How does a small binder get a grip on a helical protein surface where oily and charged side chains lie close together? It has to cover nonpolar atoms without stranding polar groups away from water. The target here is the bacterial endoribonuclease VapD, and the binder is a nanobody (VHH) with three binding loops, CDR1 to CDR3. Nothing is tested at the bench: structures and binding effects alike are a model's predictions.

Target sequence: MYAIAFDLDQDMLEQTYHVPSYQNAYGDIKKALEAHGFTRQQGSVYFGDVSKVDAVSCVLAVMDLAKKNPWFAPSVQDIRMLRIEENNDLMPAVRKAVE

Starting nanobody: QVQLQESGGGLVQAGGSLRLSCAASGSTDGIVVMGWYRQAPGKEREFVAAILDSGGTLYADSVKGRFTISRDNAKNTVYLQMNSLKPEDTAVYYCAVYPLTDTIISYWGQGTQVTVSS

Backbone model:
């Protein structure tokens, strides 16, 4: 399974986004990545549908996102494609710890 | 519509080299990514390498330092130079190309067999 994880520079986003409500940028990113078969998991981490998304799909999704949203390239601080071998839920450990 | 033809596969001894080629024809305007995937018997297809029209490259960890991807934009051709081949590299190698016009459109070749004997 592939994931995309990114980090935005908030100061650059405030300067480059086309309206003062720059928090809408995260909604624009969500819409763009969902069109490419990704689903938001946590914060700025998106998981690709294993039936649709591979390594090149990640590249194309990021290129399309940046091309359609001129504020994205100056505002993105880091963006990575991650190959995930195992995805385990740790909520049971958290719950156990506070019993 | 894009048609892809792979070539350059074959049988080679471990430590040897092969060069794969993939020529794209048809409606090739706007191809932004060209790449290689491989599928070994009983395994899922896996990413090998990709190259952007700007020259940026991506490699799977298993091939970094051994494989080199390149492209000739004028000929719409992508190449994969495979050095220091291992038996684990044995697979059918597929060329894929991607236009940046619609995120669901990709074009694939029929594949070329690479066999690395020990």
């Amino acid at each position: 399974m592939y994931a995309i994880a990114f980090d935005l520079d908030q100061d650059m986003l405030e300067q480059t986004y086309h309206v003062p409500s720059y928090q809408n940028a995260y909604g624009d990113i969500k819409k763009a990545l969902e069109a490419h078969g990704f689903t938001r998991q946590q914060g700025s981490v998106y998981f690709g549908d294993v039936s649709k998304v591979d390594a090149v799909s990640c590249v194309l999704a990021v290129m399309d996102l940046a091309k359609k949203n001129p504020w994205f390239a100056p505002s993105v601080q880091d963006i990575r494609m991650l190959r995930i071998e195992e995805n385990n839920d740790l909520m049971p450990a958290v719950r156990k710890a506070v019993e | 519509q894009v048609q892809l033809q792979e070539s350059g596969g074959g049988l080679v001894q471990a430590g040897g080299s092969l060069r794969l080629s993939c020529a794209a024809s048809g409606s090739t305007d706007g191809i932004v990514v060209m790449g290689w995937y491989r599928q070994a018997p009983g395994k899922e297809r896996e990413f090998v390498a990709a190259i952007l029209d700007s020259g940026g490259t991506l490699y799977a960890d298993s091939v970094k330092g051994r494989f080199t991807i390149s492209r000739d934009n004028a000929k719409n051709t992508v190449y994969l130079q495979m050095n220091s081949l291992k038996p684990e590299d044995t697979a059918v190698y597929y060329c894929a190309v991607y236009p940046l016009t619609d995120t669901i459109i990709s074009y694939w070749g029929q594949g070329t067999q690479v066999t690395v004997s020990s």

Residues are numbered sequentially along each chain, not by an antibody scheme. The starting nanobody, which the model cannot place reliably on VapD, is the first lead.

## Design 1: Leu100Lys

What does a positive charge in CDR3, Leu100Lys, do? Predicted binding is about unchanged, and the starting nanobody remains the current lead. A branched hydrocarbon gives way to a flexible chain ending in an amine, but neither version docks convincingly, so there are no contacts to compare.

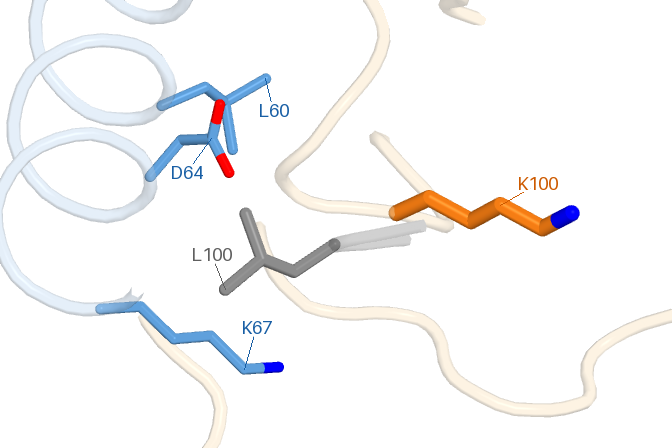
Leu100Lys near target Leu60, Asp64 and Lys67, with the old side chain gray, the new one orange and target residues blue. In every panel, a dashed line is a polar contact in that particular model; only those that persist from model to model count as bonds in the text.

## Design 2: Val33Leu + Leu52Trp

How does the nanobody respond to more hydrophobic bulk in CDR1 and CDR2, through Val33Leu + Leu52Trp? It becomes a poorer predicted binder, and both mutations are dropped. Larger side chains can bury more surface only if there is room for them. With the placement uncertain before and after, the cause cannot be traced.

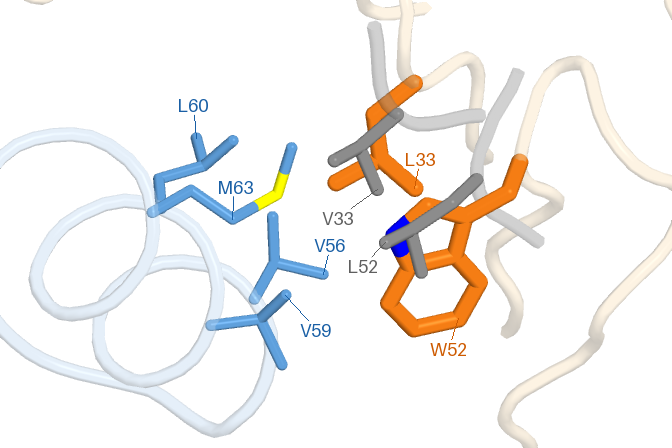
Val33Leu + Leu52Trp with target Val56, Val59, Leu60 and Met63.

## Design 3: Tyr98Gly + Leu100Pro

What follows from Tyr98Gly + Leu100Pro in CDR3? Predicted binding is reduced, so the current lead stands. Glycine removes an aromatic ring and frees the backbone, while proline restricts it. Either could reshape the loop, but there is no dependable complex in which to check.

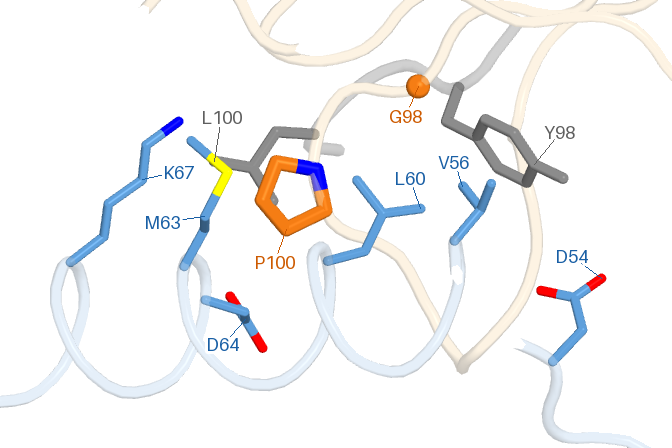
Tyr98Gly + Leu100Pro with target Asp54, Val56, Leu60, Met63, Asp64 and Lys67.

## Design 4: Val33Ile

Does one extra carbon in CDR1, Val33Ile, matter? Expected affinity stays about the same, and the mutation is not kept. Whereas the valine had no reliable position, the isoleucine rests against target Val56, Val59 and Leu60. This nonpolar helical patch is a chemical match for it, though the match brings no clear advantage.

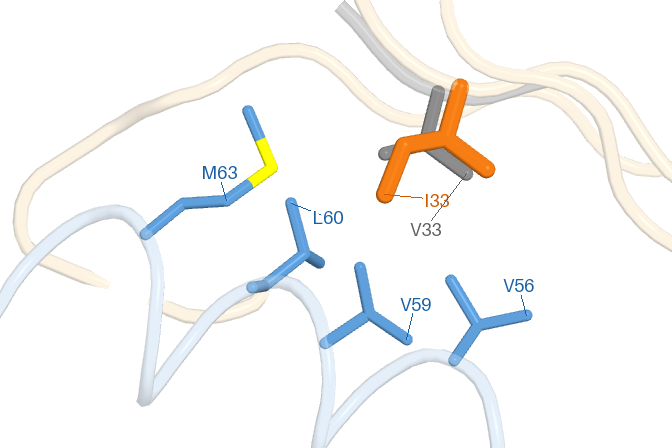
Val33Ile with target Val56, Val59, Leu60 and Met63.

## Design 5: Thr57Leu

What if CDR2 trades a small polar side chain for a hydrophobic one, Thr57Leu? By the model, the nanobody is about as likely to bind as before, and threonine stays. The docking remains unresolved, so neither residue can be assigned a partner on VapD.

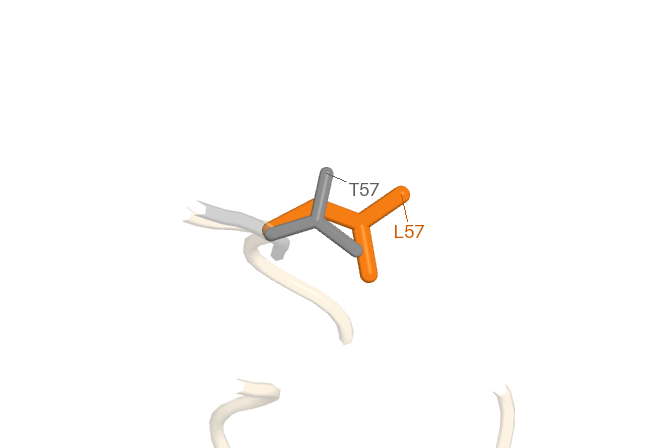
Thr57Leu, with the old binder laid onto the new pose and no target residue near enough to draw.

## Design 6: Val33Tyr + Thr103Ile

How does Val33Tyr + Thr103Ile fare, adding a phenol ring to CDR1 and removing a hydroxyl from CDR3? The pair is expected to reduce affinity and is set aside. Tyrosine may be too large for binder position 33, but without a trustworthy placement or separate mutations, that is only a guess.

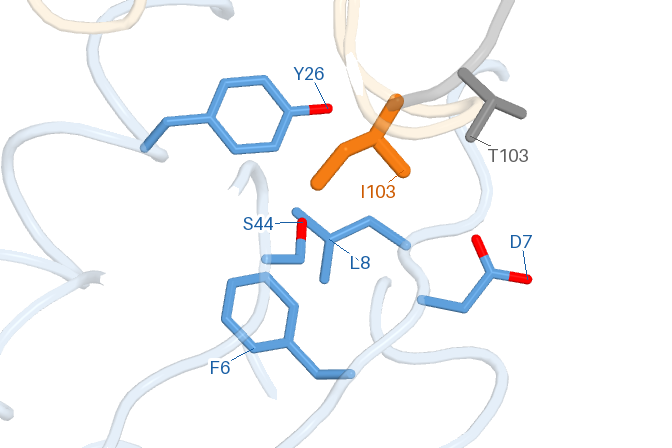
Thr103Ile, with the old binder laid onto the new pose, and target Phe6, Asp7, Leu8, Tyr26 and Ser44.

## Design 7: Val32Ala + Leu52Asp

What comes of trimming CDR1 and charging CDR2 with Val32Ala + Leu52Asp? The model finds this design less likely to bind, and neither mutation is retained. Both take away hydrophobic surface, and aspartate is costly to remove from water. Neither complex is well defined, however, so contacts cannot explain the result.

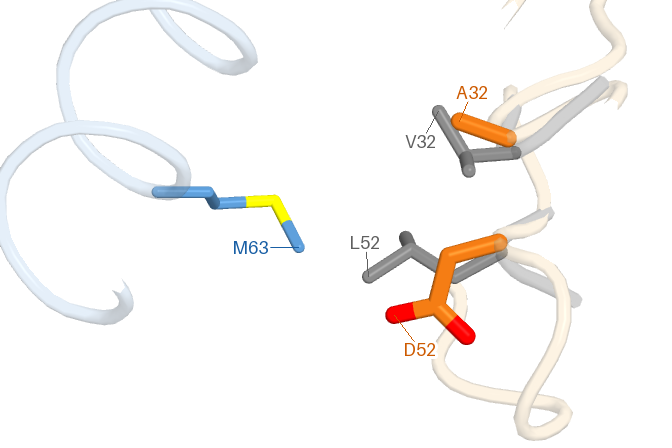
Val32Ala + Leu52Asp, with the old binder laid onto the new pose, and target Met63.

## Design 8: Tyr98Phe

How much difference does removing a hydroxyl from CDR3, Tyr98Phe, make? Predicted binding is greatly improved, and this design becomes the current lead. The nanobody goes from an uncertain placement to a defined one, with its Phe98 ring lying against target Val56 and Leu60.

These aliphatic side chains cannot form hydrogen bonds. A plausible reading is that a hydroxyl at the tip of the ring would lose its water here and get nothing in return, whereas phenylalanine covers the patch without that cost. Since this is the only mutation, the gain belongs to binder position 98.

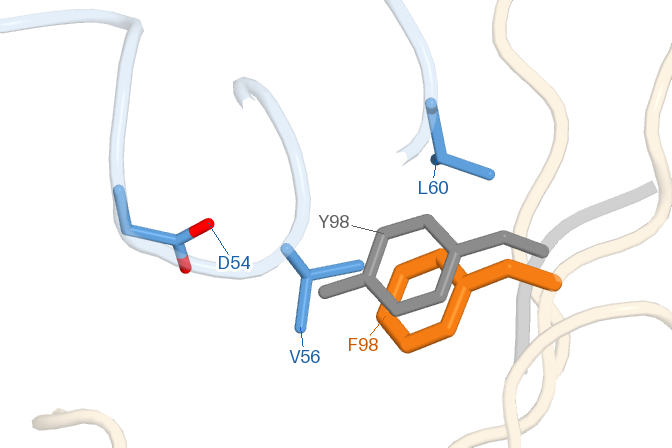
Tyr98Phe with target Asp54, Val56 and Leu60.

## Design 9: Leu100Ile + Asp102Glu

What do two conservative CDR3 swaps, Leu100Ile + Asp102Glu, do? They reduce predicted binding and are discarded. Binder Leu100 lies across target Met63, Asp64 and Lys67, while isoleucine, branching nearer the backbone, loses the contact with Asp64. Binder Asp102 forms a salt bridge with target Lys68, though close to the like charge of Asp64, and glutamate only grazes that lysine. Either the altered packing or the lost bridge could be responsible.

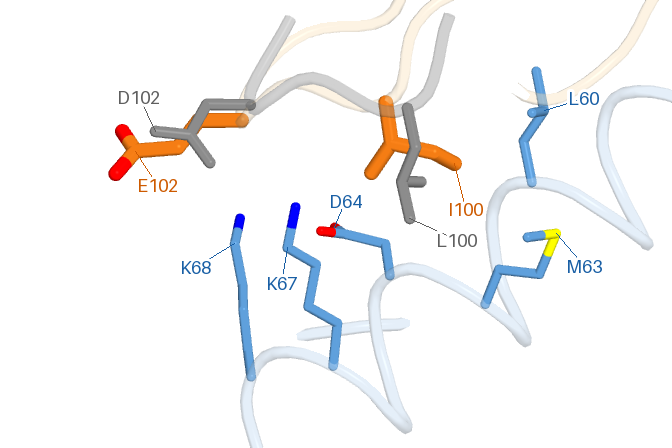
Leu100Ile + Asp102Glu with target Leu60, Met63, Asp64, Lys67 and Lys68.

## Design 10: Ala50Tyr + Thr101Lys

What happens when small residues in CDR2 and CDR3 grow, as in Ala50Tyr + Thr101Lys? Expected affinity falls sharply, and the current lead is kept. Beforehand, binder Ala50 just brushes target Val56, and binder Thr101 just reaches target Asp64. Afterward, the model no longer settles on a complex. Lysine might seem a natural partner for that aspartate, but one or both larger side chains may simply lack room.

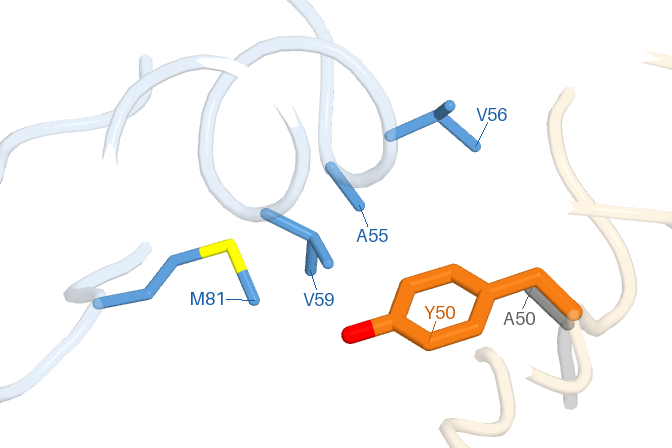
Ala50Tyr with target Ala55, Val56, Val59 and Met81.

## Design 11: Leu58Pro

What is the effect of a proline in CDR2, Leu58Pro? The result is a poorer predicted binder, so leucine stays. Binder Leu58 makes glancing contact with target Ala55, Val59 and Met81. Proline sits more closely against Ala55 and Met81 but no longer reaches Val59. It also removes a backbone NH and constrains the chain, which may cost more than the closer packing returns.

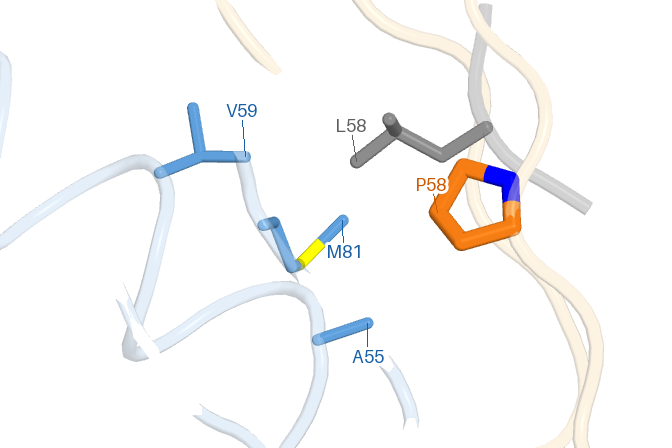
Leu58Pro with target Ala55, Val59 and Met81.

## Design 12: Val33Tyr + Leu100Ile

How do two earlier mutations behave in a new pairing, Val33Tyr + Leu100Ile? By the model, the nanobody is far less likely to bind, and the pair is rejected. In the current lead, Val33 meets target Val56, and Leu100 covers target Met63, Asp64 and Lys67. The mutant has no reliable placement at all. Tyrosine may crowd the helix where a compact side chain fits, although its effect cannot be separated from the isoleucine's.

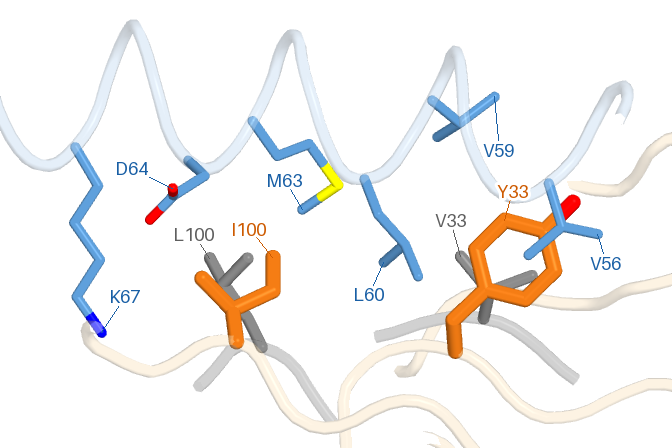
Val33Tyr + Leu100Ile with target Val56, Val59, Leu60, Met63, Asp64 and Lys67.

## Design 13: Ile104Leu

Does moving a methyl branch in CDR3, Ile104Leu, change anything? Predicted binding is essentially unchanged, and isoleucine is retained. Binder Ile104 has no consistent partner in the current lead, whereas leucine leans on target His36. An added contact need not mean a gain in modelled affinity.

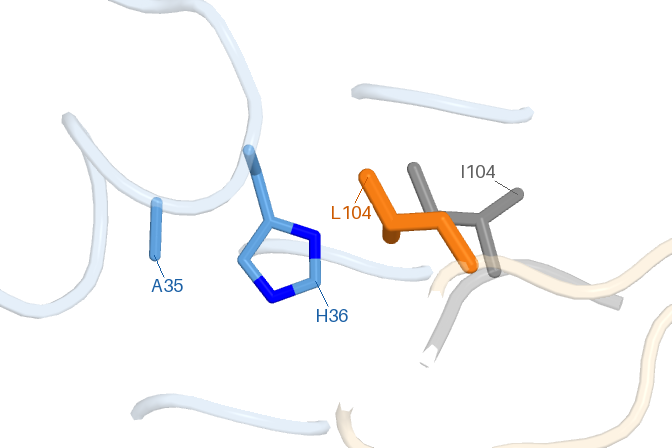
Ile104Leu with target Ala35 and His36.

## Design 14: Asp102Glu

What does Asp102Glu do on its own? It leaves expected affinity about level, and aspartate stays. The longer CDR3 side chain gives up the salt bridge to target Lys68 for a faint touch, but also escapes the nearby negative charge of target Asp64, so the effects may cancel. This points to Leu100Ile as the likelier cause of the loss in design 9.

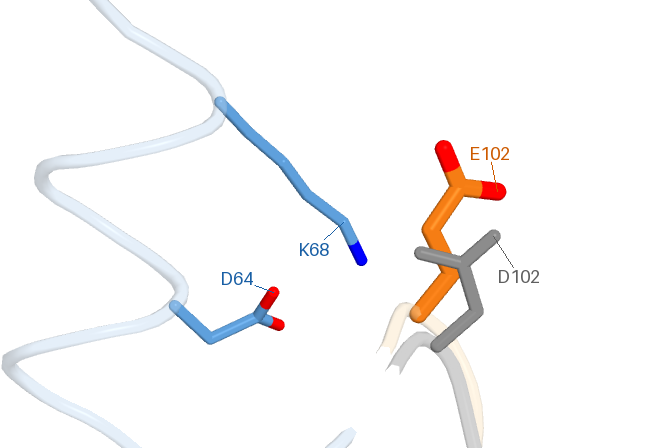
Asp102Glu with target Asp64 and Lys68.

## Design 15: Gly56Leu + Thr101Gly

What if CDR2 loses a glycine and CDR3 gains one, Gly56Leu + Thr101Gly? The pair is expected to enhance affinity, and this design is now the current lead. Binder position 56 makes no lasting contact as either residue. Binder Thr101 skims target Asp64, and the glycine skims both Asp64 and Lys67.

The clearer change is farther along CDR3, where Ile104 now nestles against target His36 and Leu60. Glycine may let the loop bend into this arrangement, but the credit cannot be divided between the mutations.

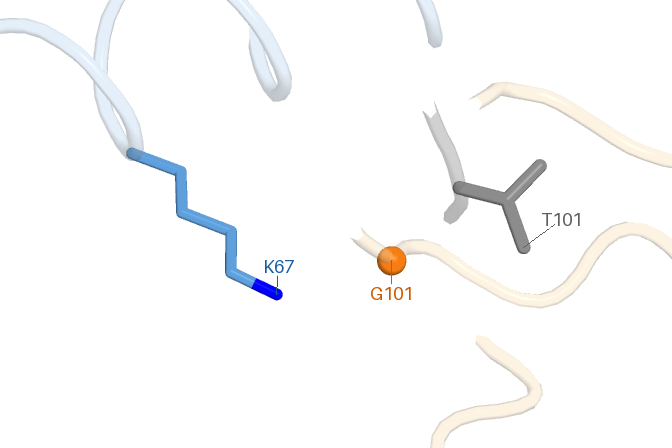
Thr101Gly with target Lys67.

## Design 16: Pro99Lys + Ile105Leu

How does CDR3 take Pro99Lys + Ile105Leu? Predicted binding is improved, and both mutations pass into the current lead. Neither position holds a steady contact with VapD before or after, so the contacts do not explain the gain. Replacing proline frees the backbone between binder Phe98 and Leu100, and an indirect effect on loop shape is possible from either mutation.

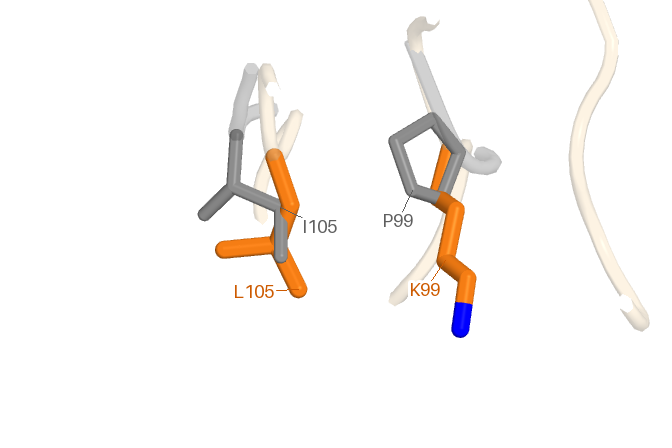
Pro99Lys + Ile105Leu, with no target residue near enough to draw.

## Design 17: Val32Thr

What does a hydroxyl in place of a methyl group in CDR1, Val32Thr, bring? The design is neither a better nor a poorer predicted binder, and valine is kept. Both side chains rest on target Met63. They have nearly the same branched shape, which suggests that this contact depends more on fit than on being wholly nonpolar.

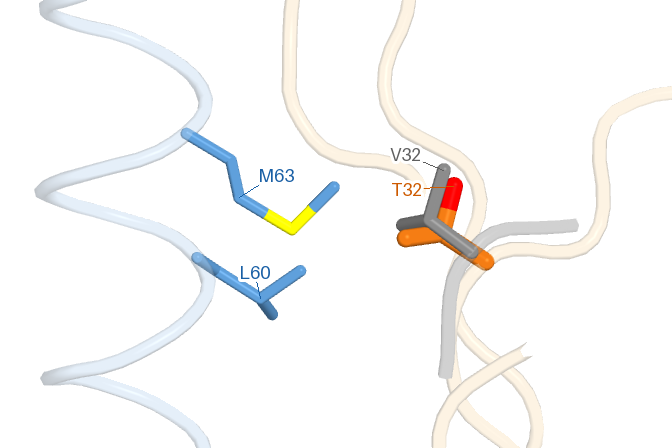
Val32Thr with target Leu60 and Met63.

## Design 18: Leu52Thr + Phe98Trp

What results from a smaller CDR2 residue and a larger CDR3 ring, Leu52Thr + Phe98Trp? The model finds this design more likely to bind, making it the current lead. Binder Leu52 presses on target Val59, which threonine only just reaches. Tryptophan covers target Val56 and Leu60, as phenylalanine does. Around them, the nanobody's framework Tyr37 gains packing against target Val56, while its Val33 loses contact there.

The broader ring may cover the nonpolar patch more fully, and the smaller threonine may allow the nanobody to shift. Neither is tried alone, so the gain belongs to the pair.

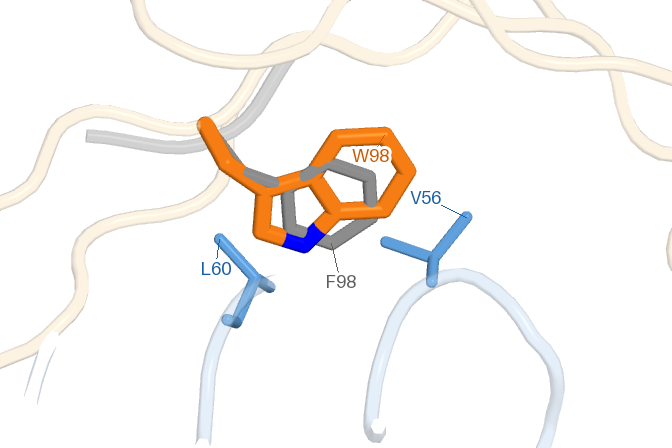
Phe98Trp with target Val56 and Leu60.

## What VapD asks of a binder

Design 18 is the best overall, a far better predicted binder than the start, with a confidently modelled interface. It carries Leu52Thr + Gly56Leu + Tyr98Trp + Pro99Lys + Thr101Gly + Ile105Leu.

Final nanobody: QVQLQESGGGLVQAGGSLRLSCAASGSTDGIVVMGWYRQAPGKEREFVAAITDSGLTLYADSVKGRFTISRDNAKNTVYLQMNSLKPEDTAVYYCAVWKLGDTILSYWGQGTQVTVSS

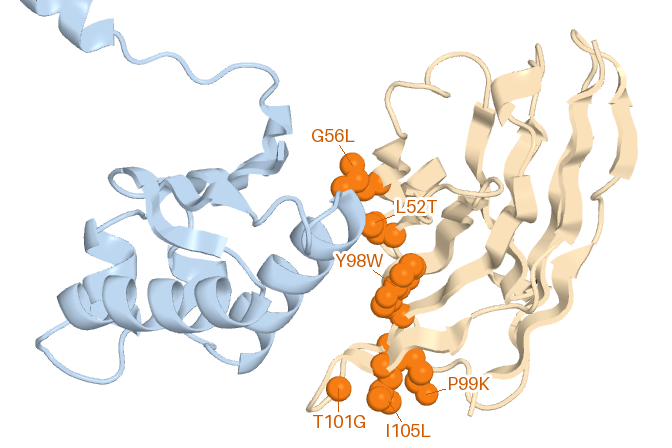
The final complex, with VapD pale blue, the nanobody pale orange and side chains that differ from the start as orange spheres.

The predictions favor hydrophobic cover for the target's helical patch around Val56, Leu60 and Met63. The clearest preference is for an aromatic ring without a hydroxyl, phenylalanine or tryptophan, at binder position 98. Aliphatic binder residues surround it: Leu100 on target Met63, Asp64 and Lys67, Ile104 on target His36 and Leu60, Val33 on target Leu60, Val32 on target Met63, and Leu58 on target Ala55. Close relatives appear tolerated at binder positions 32, 33 and 104, while position 100 seems to prefer leucine to isoleucine.

The framework contributes too. Its Phe47 lies against target Ala55 and Val56, and its Tyr37 meets target Val56 and hydrogen-bonds to Asp54. Binder Asp61 forms a salt bridge with target Arg83, although near the like charge of Glu85. In CDR3, Asp102 ends up with a backbone hydrogen bond to target Lys68, and its earlier salt bridge appears dispensable.

The predictions disfavor tyrosine at binder position 98 and proline at 58. With less certainty, because the mutations come in pairs, they also disfavor bulky side chains at 33, 50, 52 and 101, along with Tyr98Gly + Leu100Pro and Val32Ala + Leu52Asp. Overall, they favor an aromatic anchor on the nonpolar patch, with compact neighbors that leave it room to settle.